User: The target is the GSKIP domain-containing protein from Sparassis crispa.

Target sequence: MASDPPDGEFLPFVYSELTNALREQEAFGIKNAAITHFSSFEAVAHVVLLEGRTVVVSLTSRGYTLGVEPERDDPDAAEPFGTTFESIEALLQCVSPMYLAARQAALSSKLGLLS

Starting antibody Fv, numbered sequentially along each chain: VH: EVQLVESGGGLIQPGGSLRLSCVVSGFTVSDNIMSWIRQAPGKGLEWVSVIDTLGDTDYADSVKGRFTISRDSSQNTLYLQMNSLRAEDTAVYYCARRTLIDYAWGQGTLVTVSS VL: DIQMTQSPSPLSASVGDRVTITCQASQDIYNLLNWYQQKPGKAPKLLIHDASSLKAGVPSRFSGSGSGTDFTFTISSLQPEDIATYYCQQDFSYPLTFGGGTKVEIK

Predicted structure:
């Protein structure tokens, strides 16, 4: 991991928030994730979507931003590079059709089992 | 079930070359951050190299320029190409998979570099 | 590079004893520290990540604490199967670095 020098004992909010958000998605919503670097103001992760491709996600005080994907053969104009989302869920719904399907299946299963 | 199985170790003369393999199952090698870690006989652990999900690599200074980490998703295998081997490279070499909350290790393969 | 200093090394204790191992980083690494157990002839096994978070399936007698530069690993009541070498590892920056290890033995 690349990061700024630590300032005391507390992880930057952006690191902790991004880590927790991604950890919550690992059961249903993504294949894997890793924080690649952080500073006091930004945390960046590589996220492996259920589709099998890796996207770059950053978190700042402005929200979750889809970074420019290195090694994309044909940058799809439909992909909203640089767009800031309120939540990791909103970002994943935008870029991962399999995420949306998995989330709806999980919600339907919980409602069916609980009633 | 997650499994990592190293192979390709053996006895080699100084200056020689050797390629280690790590066949993985229960996950896709390219969807994960993969590392090599080594342990000289009777000694502690030393990180050697990493390859991330975008294919970016990093190396310990002691092996930089001599070792190359790579992977082949079609065979679900991680590799370590070791060139210009030295006596101090003698060790058990482990491959490992890193997630947000775990580090899973193989059982290792022994490389002995001796005249 | 971040130096990890681990003590004691070695450590002898009786079954049922509380065992404490310390690890000191040469710079602040927040809580980004892992603890591993390694038995002879076996690969290391992660017990604790992020200083205090117990991996699923690890017995509750194992615990970790600390942040910044000073970290502690505790076995609350040593069992015969806990004989192993224990390593700390900082997960803050490359190169990832390990403590020198603490071999825990039964008296």
């Amino acid at each position: 991991m690349a990061s700024d020098p630590p300032d005391g004992e507390f992880l930057p909010f952006v690191y902790s928030e991004l880590t927790n958000a991604l950890r919550e998605q690992e059961a249903f919503g993504i294949k894997n994730a890793a924080i690649t670097h952080f500073s006091s103001f930004e945390a960046v992760a590589h996220v492996v979507l259920l589709e099998g491709r890796t996207v770059v996600v950053s978190l700042t005080s402005r929200g979750y931003t889809l970074g420019v994907e290195p090694e994309r053969d044909d940058p799809d104009a439909a992909e909203p590079f640089g767009t800031t989302f309120e939540s990791i869920e909103a970002l994943l719904q935008c870029v991962s059709p399999m995420y949306l399907a998995a989330r709806q299946a999980a919600l339907s299963s919980k409602l069916g089992l609980l009633s | 079930e997650v499994q990592l199985v190293e192979s390709g170790g053996g006895l080699i003369q100084p200056g020689g070359s050797l390629r280690l393999s790590c066949v993985v199952s229960g996950f896709t090698v390219s969807d994960n951050i993969m590392s090599w870690i080594r342990q000289a006989p009777g000694k502690g652990l030393e990180w050697v190299s990493v390859i991330d999900t975008l294919g970016d690599t990093d190396y310990a200074d002691s092996v930089k320029g001599r070792f190359t980490i790579s992977r082949d998703s079609s065979q679900n295998t991680l590799y370590l190409q070791m060139n210009s081997l030295r006596a101090e490279d003698t060790a058990v070499y482990y491959c490992a998979r890193r997630t947000l909350i775990d580090y899973a290790w193989g059982q290792g393969t022994l490389v002995t570099v001796s005249s | 590079d971040i130096q990890m200093t681990q003590s004691p090394s070695p450590l002898s204790a009786s079954v049922g004893d509380r065992v404490t191992i310390t690890c000191q980083a040469s710079q602040d690494i927040y809580n980004l520290l892992n603890w591993y157990q390694q038995k002879p002839g076996k690969a290391p096994k992660l017990l604790i990540h992020d200083a205090s978070s117990l991996k699923a399936g690890v017995p509750s007698r194992f615990s970790g604490s600390g942040s910044g530069t000073d970290f502690t690993f505790t076995i609350s009541s040593l069992q015969p199967e806990d004989i192993a070498t224990y390593y700390c590892q900082q997960d803050f920056s490359y190169p990832l670095t390990f403590g020198g290890g603490t071999k825990v033995e039964i008296k």

All structures and binding outcomes here are computed predictions, not measurements.

What does L:p.His49Phe + L:p.Phe92Ile do?

Reply: This design comes out ahead of the start in the prediction. Framework residue L:His49 has no lasting target contact, whereas L:Phe49 lies against the target's Arg23. In CDR-L3, L:Ile92 keeps the old contact with target Phe38. Elsewhere, H:Leu100 gains a backbone hydrogen bond to Arg23. Better packing around that arginine may help, though neither replacement is tested alone. Both enter the current lead.

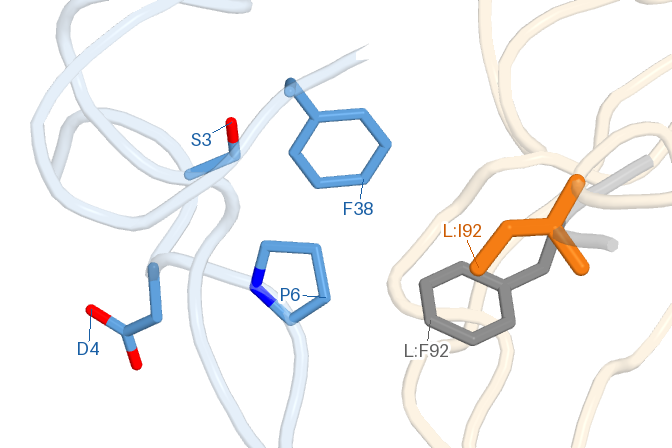
L:p.Phe92Ile near target Pro6 and Phe38, with the old side chain gray, the new one orange and target residues blue. These views use one predicted model apiece and draw its polar contacts as dashes; some don't hold up in repeat predictions, and the text doesn't count them.

User: What about L:p.Leu32Ile, in CDR-L1?

Reply: The prediction puts it ahead, and it becomes the current lead. Leucine touches the target's Leu11 and Tyr15, while isoleucine touches Tyr15 and Phe38. Branching closer to the backbone may fit this aromatic patch better.

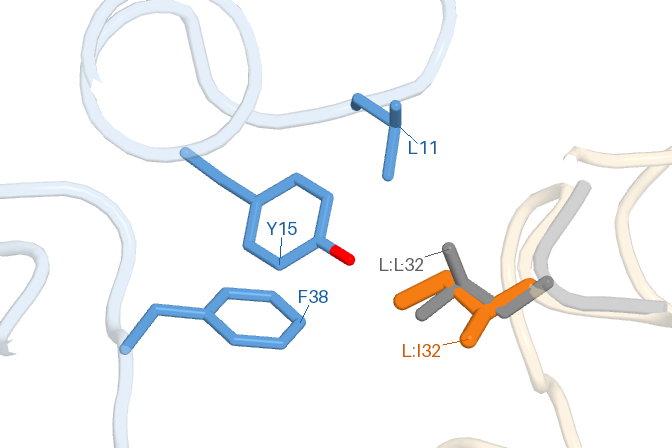
L:p.Leu32Ile with target Leu11, Tyr15 and Phe38.

User: And H:p.Asp52Tyr + H:p.Thr53Gln + H:p.Leu100Arg?

Reply: That comes out far behind, with no reliable placement on the target. In the current lead, H:Asp52 grazes target His46, H:Thr53 meets Val48 and hydrogen-bonds to Thr54, and H:Leu100 in CDR-H3 nestles among Leu22, Arg23, Glu26 and Ala33. Larger side chains could crowd these sites, but the effects cannot be separated.

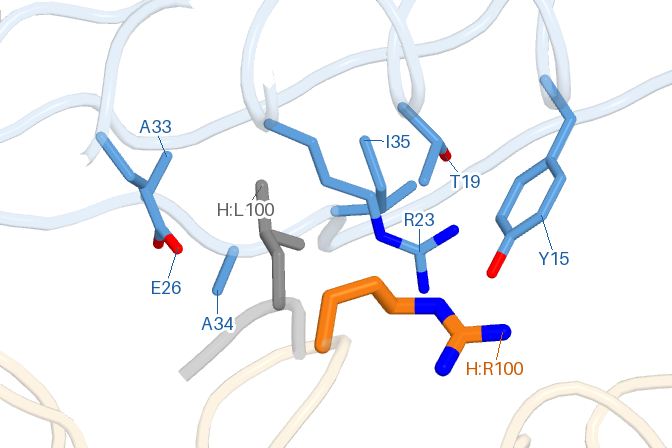
H:p.Leu100Arg laid onto the earlier design's pose, near target Arg23, Glu26 and Ala33.

User: How does H:p.Leu100Val fare?

Reply: It falls far behind the current lead in the prediction. Leucine fits between the target's helix and the strand carrying Ala33, with backbone hydrogen bonds to Arg23 and Glu26. The valine design has no dependable pose. Since valine is also hydrophobic, leucine's length and shape seem to matter.

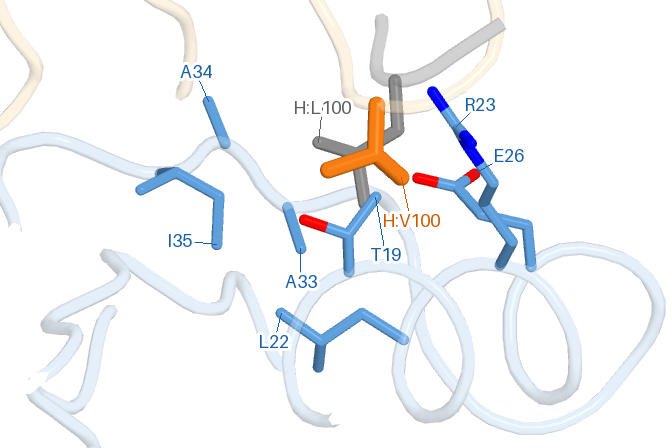
H:p.Leu100Val with target Leu22, Arg23, Glu26 and Ala33.

User: What happens with H:p.Thr53Glu + H:p.Leu54Met + H:p.Thr99Pro?

Reply: The design lands far behind, and its predicted docking is uncertain. The replacements affect H:Thr53, which hydrogen-bonds to target Thr54; H:Leu54, which rests on His46, Thr54 and Pro70; and H:Thr99, which brushes Glu26 and Asn32. Glutamate may fit poorly beside target Val48, or proline may distort CDR-H3.

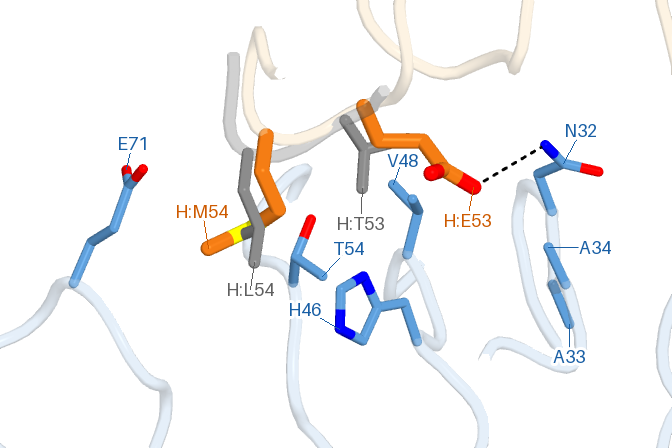
H:p.Thr53Glu + H:p.Leu54Met near target His46, Val48 and Thr54.

User: And H:p.Leu54Ile + H:p.Thr99Tyr + H:p.Ile101Arg?

Reply: This combination comes out far behind in the prediction, without a trustworthy pose. H:Ile101 normally touches the target's Arg23, so arginine could bring repulsion. Tyrosine also adds bulk beside H:Leu100, and isoleucine reshapes the residue facing target His46. Any of these could contribute.

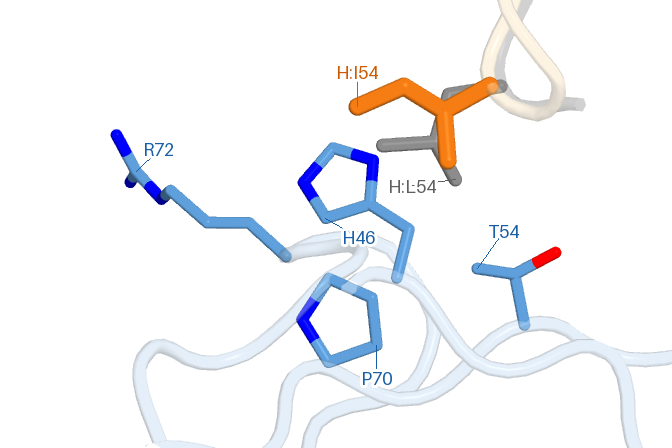
H:p.Leu54Ile near target His46, Thr54 and Pro70.

User: What of H:p.Ile33Leu + H:p.Leu54Val + H:p.Thr99Asn?

Reply: The prediction places it behind the current lead. H:Ile33 sits against target Ala34, but leucine only skims Ala34 and Asn32. H:Val54 keeps the old contacts and adds Glu71, while H:Asn99 retains just a faint touch on Asn32. Looser packing at H:33 is one possible cause.

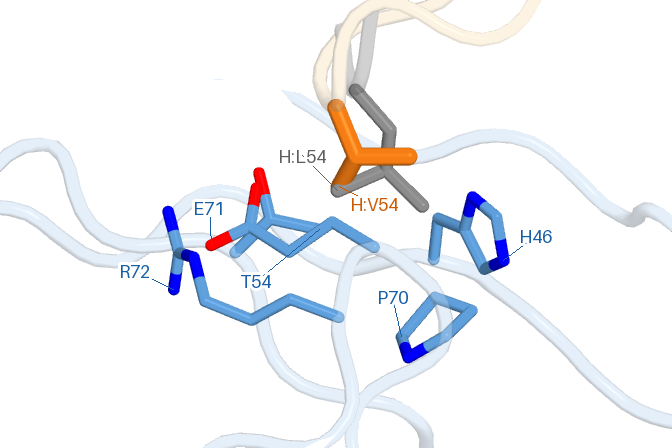
H:p.Leu54Val with target His46, Thr54, Pro70 and Glu71.

User: How about H:p.Asp31Ser + H:p.Ile33Leu + H:p.Leu100Asp?

Reply: It ends up far behind, with no convincing predicted arrangement. Serine cannot form H:Asp31's salt bridge to target Lys31, and leucine may again loosen the contact with Ala34. Aspartate at H:100 would put a negative charge near the target's Leu22 and Glu26. Their individual costs are unknown.

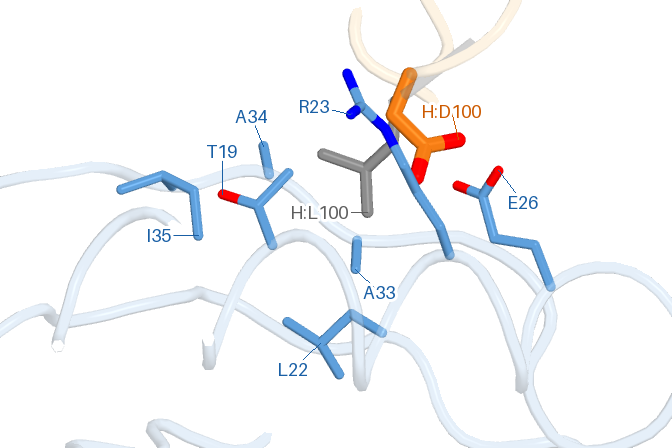
H:p.Leu100Asp laid onto the earlier design's pose, near target Leu22, Arg23 and Glu26.

User: What does L:p.Ile32Met do?

Reply: Methionine comes out behind in the prediction. It touches the target's Tyr15 and Phe38 as isoleucine does, but L:Ile92 loses its contact with Phe38. With leucine also trailing, this patch seems to prefer isoleucine's compact, beta-branched shape.

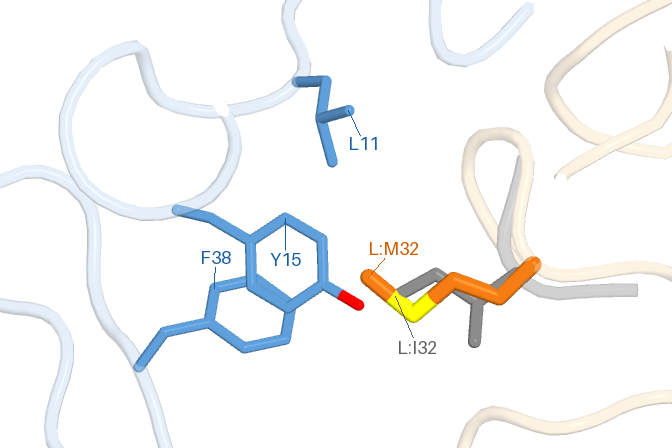
L:p.Ile32Met with target Leu11, Tyr15 and Phe38.

User: And L:p.Phe49Glu?

Reply: In the prediction, it drops behind the current lead. Glutamate trades the ring's packing for a salt bridge with target Arg23, and L:Gly68 gains a backbone hydrogen bond with Gly8. These gains do not explain the result. Perhaps covering the arginine with a nonpolar ring is worth more than pairing with a charge that must shed water.

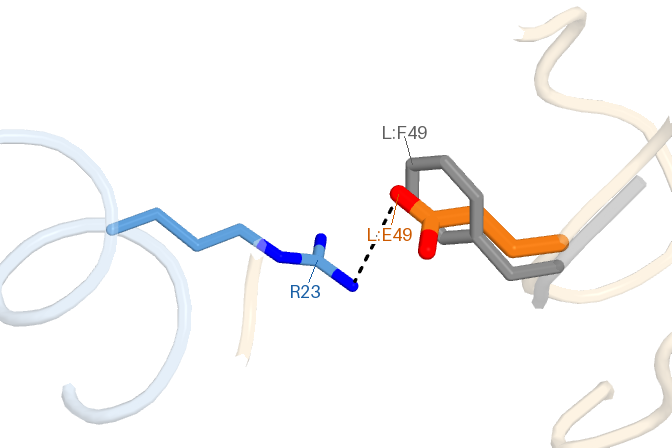
L:p.Phe49Glu beside target Arg23.

User: What comes of H:p.Ile33Tyr + H:p.Asp58Ser?

Reply: This pair comes out ahead in the prediction and is carried into the current lead. In CDR-H1, tyrosine preserves isoleucine's contact with target Ala34 and reaches farther to hydrogen-bond with His46. Neither residue at H:58 holds a target contact. The tyrosine is thus the likelier contributor, though it is not isolated.

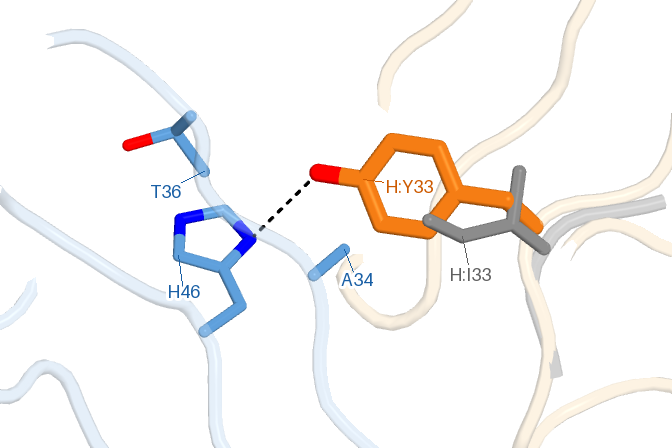
H:p.Ile33Tyr with target Ala34, Thr36 and His46.

User: How does H:p.Leu100Val fare in this background?

Reply: Once more it is far behind in the prediction. This time there is a pose to inspect: valine keeps the backbone hydrogen bond to target Arg23 and touches Arg23, Glu26 and Ala33, but loses Leu22. It appears too short to fill the hydrophobic recess.

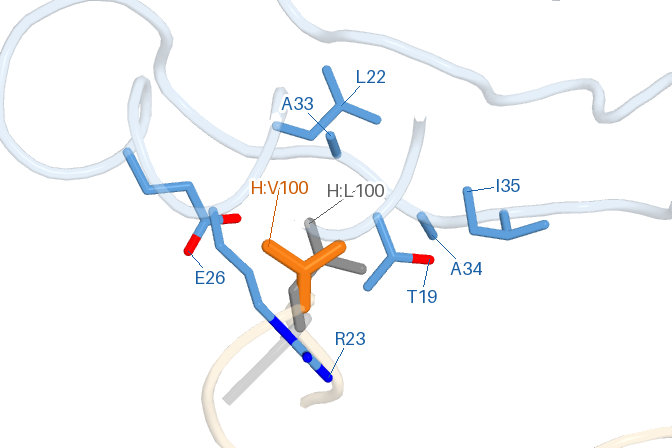
H:p.Leu100Val near target Leu22, Arg23, Glu26 and Ala33.

User: And H:p.Leu54Gly + H:p.Ile101Arg?

Reply: The prediction leaves this design behind. Glycine gives up leucine's contacts with target His46 and Thr54, and neighboring H:Thr53 loses its hydrogen bond. H:Arg101 still touches target Arg23, but brings like charges together. H:Leu100 gains a backbone hydrogen bond to Glu26 and L:Asp28 a contact with Gly8, apparently too little to compensate.

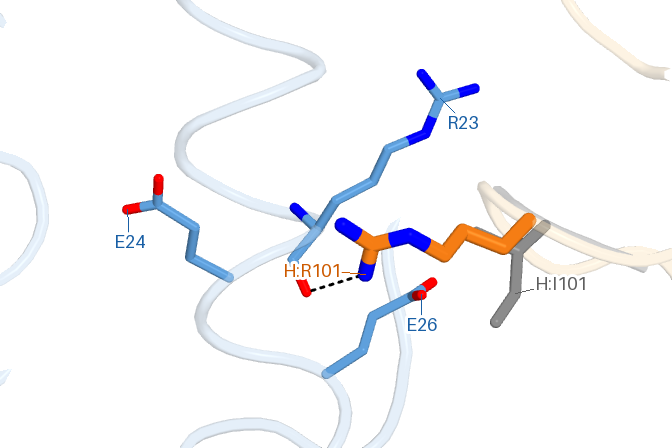
H:p.Ile101Arg near target Arg23, Glu24 and Glu26.

User: What about H:p.Asp31Glu + H:p.Leu54Tyr + L:p.Asp28Trp?

Reply: It moves ahead in the prediction, becoming the current lead. H:Glu31 keeps the salt bridge to target Lys31 and the Val48 contact, and now lies along the lysine, though the backbone hydrogen bond to Asn32 goes. H:Tyr54 extends leucine's footprint from His46 and Thr54 to Val56, Glu69 and Arg72, and hydrogen-bonds to Thr54's backbone.

In CDR-L1, tryptophan removes a negative charge beside target Glu9 and hydrogen-bonds to the backbone of Gly8 and Glu9. H:Asp56 also gains a salt bridge with Arg72, and L:Tyr30 a contact with Gly8. Broader packing and less repulsion plausibly help, but no single replacement can take the credit.

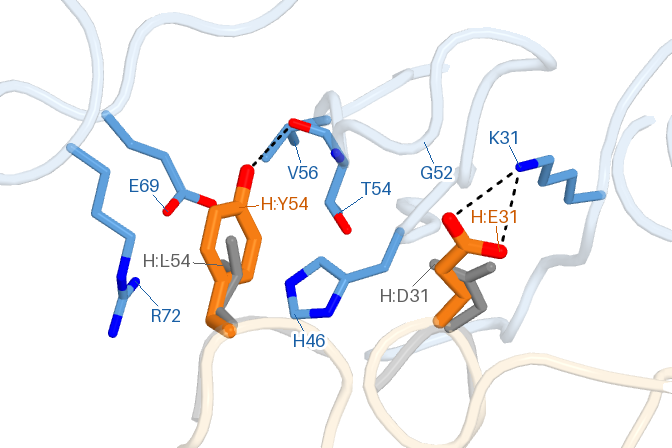
H:p.Leu54Tyr + H:p.Asp31Glu with target Lys31, His46, Thr54, Val56, Glu69 and Arg72.

User: And H:p.Tyr54Phe + H:p.Leu100Tyr + L:p.Tyr30Met?

Reply: That design comes out far behind, and the prediction cannot settle on a pose. Phenylalanine lacks H:Tyr54's hydroxyl, and tyrosine may be too bulky for H:Leu100's recess. Methionine removes the ring of L:Tyr30, which spreads over target Gly8 through Pro12 and Phe38 and hydrogen-bonds to Gly8's backbone. The blame cannot be apportioned.

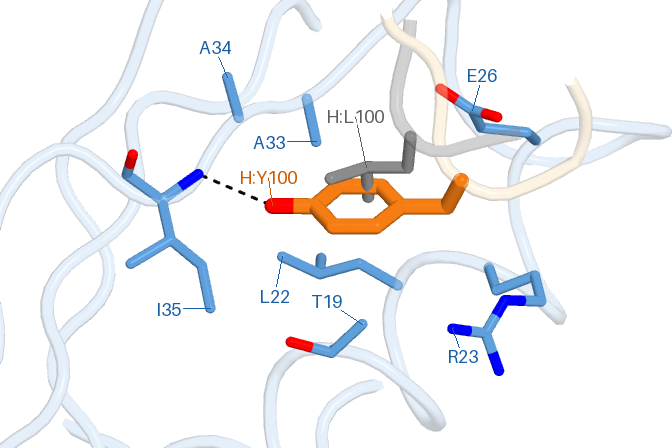
H:p.Leu100Tyr near target Leu22, Arg23, Glu26 and Ala33.

User: Which design is best overall, and what does this target want?

Reply: The current lead comes out far ahead of the start, with a confident predicted interface. It carries H:p.Asp31Glu + H:p.Ile33Tyr + H:p.Leu54Tyr + H:p.Asp58Ser + L:p.Asp28Trp + L:p.Leu32Ile + L:p.His49Phe + L:p.Phe92Ile.

Its sequence: VH: EVQLVESGGGLIQPGGSLRLSCVVSGFTVSENYMSWIRQAPGKGLEWVSVIDTYGDTSYADSVKGRFTISRDSSQNTLYLQMNSLRAEDTAVYYCARRTLIDYAWGQGTLVTVSS VL: DIQMTQSPSPLSASVGDRVTITCQASQWIYNILNWYQQKPGKAPKLLIFDASSLKAGVPSRFSGSGSGTDFTFTISSLQPEDIATYYCQQDISYPLTFGGGTKVEIK

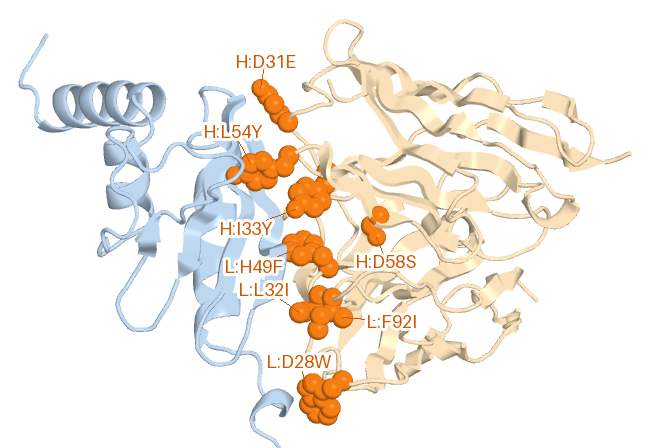
The whole final complex, with the target pale blue, the binder pale orange and side chains that differ from the start as orange spheres.

At the target's helix, the predictions favor leucine at H:100, reaching Leu22 and Ala33, with nonpolar H:Ile101 and L:Phe49 against Arg23 and L:Asp50 supplying a salt bridge. At the patch around target Phe38, they favor isoleucine at L:32, alongside L:Tyr30 and L:Ile92.

Along the target's strands, the favored designs have an acid at H:31 for Lys31, a small hydrogen-bonding H:Thr53, and tyrosines at H:33 and H:54 that combine packing with hydrogen bonds. L:Trp28 appears to suit the region around target Glu9. These preferences rest on combined replacements and are less certain.

The predictions argue most clearly against shortening H:Leu100, and also against methionine at L:32 and glutamate at L:49. More tentatively, they disfavor charge or extra bulk at H:100, larger residues at H:53, glycine at H:54 and positive charge facing the target's Arg23.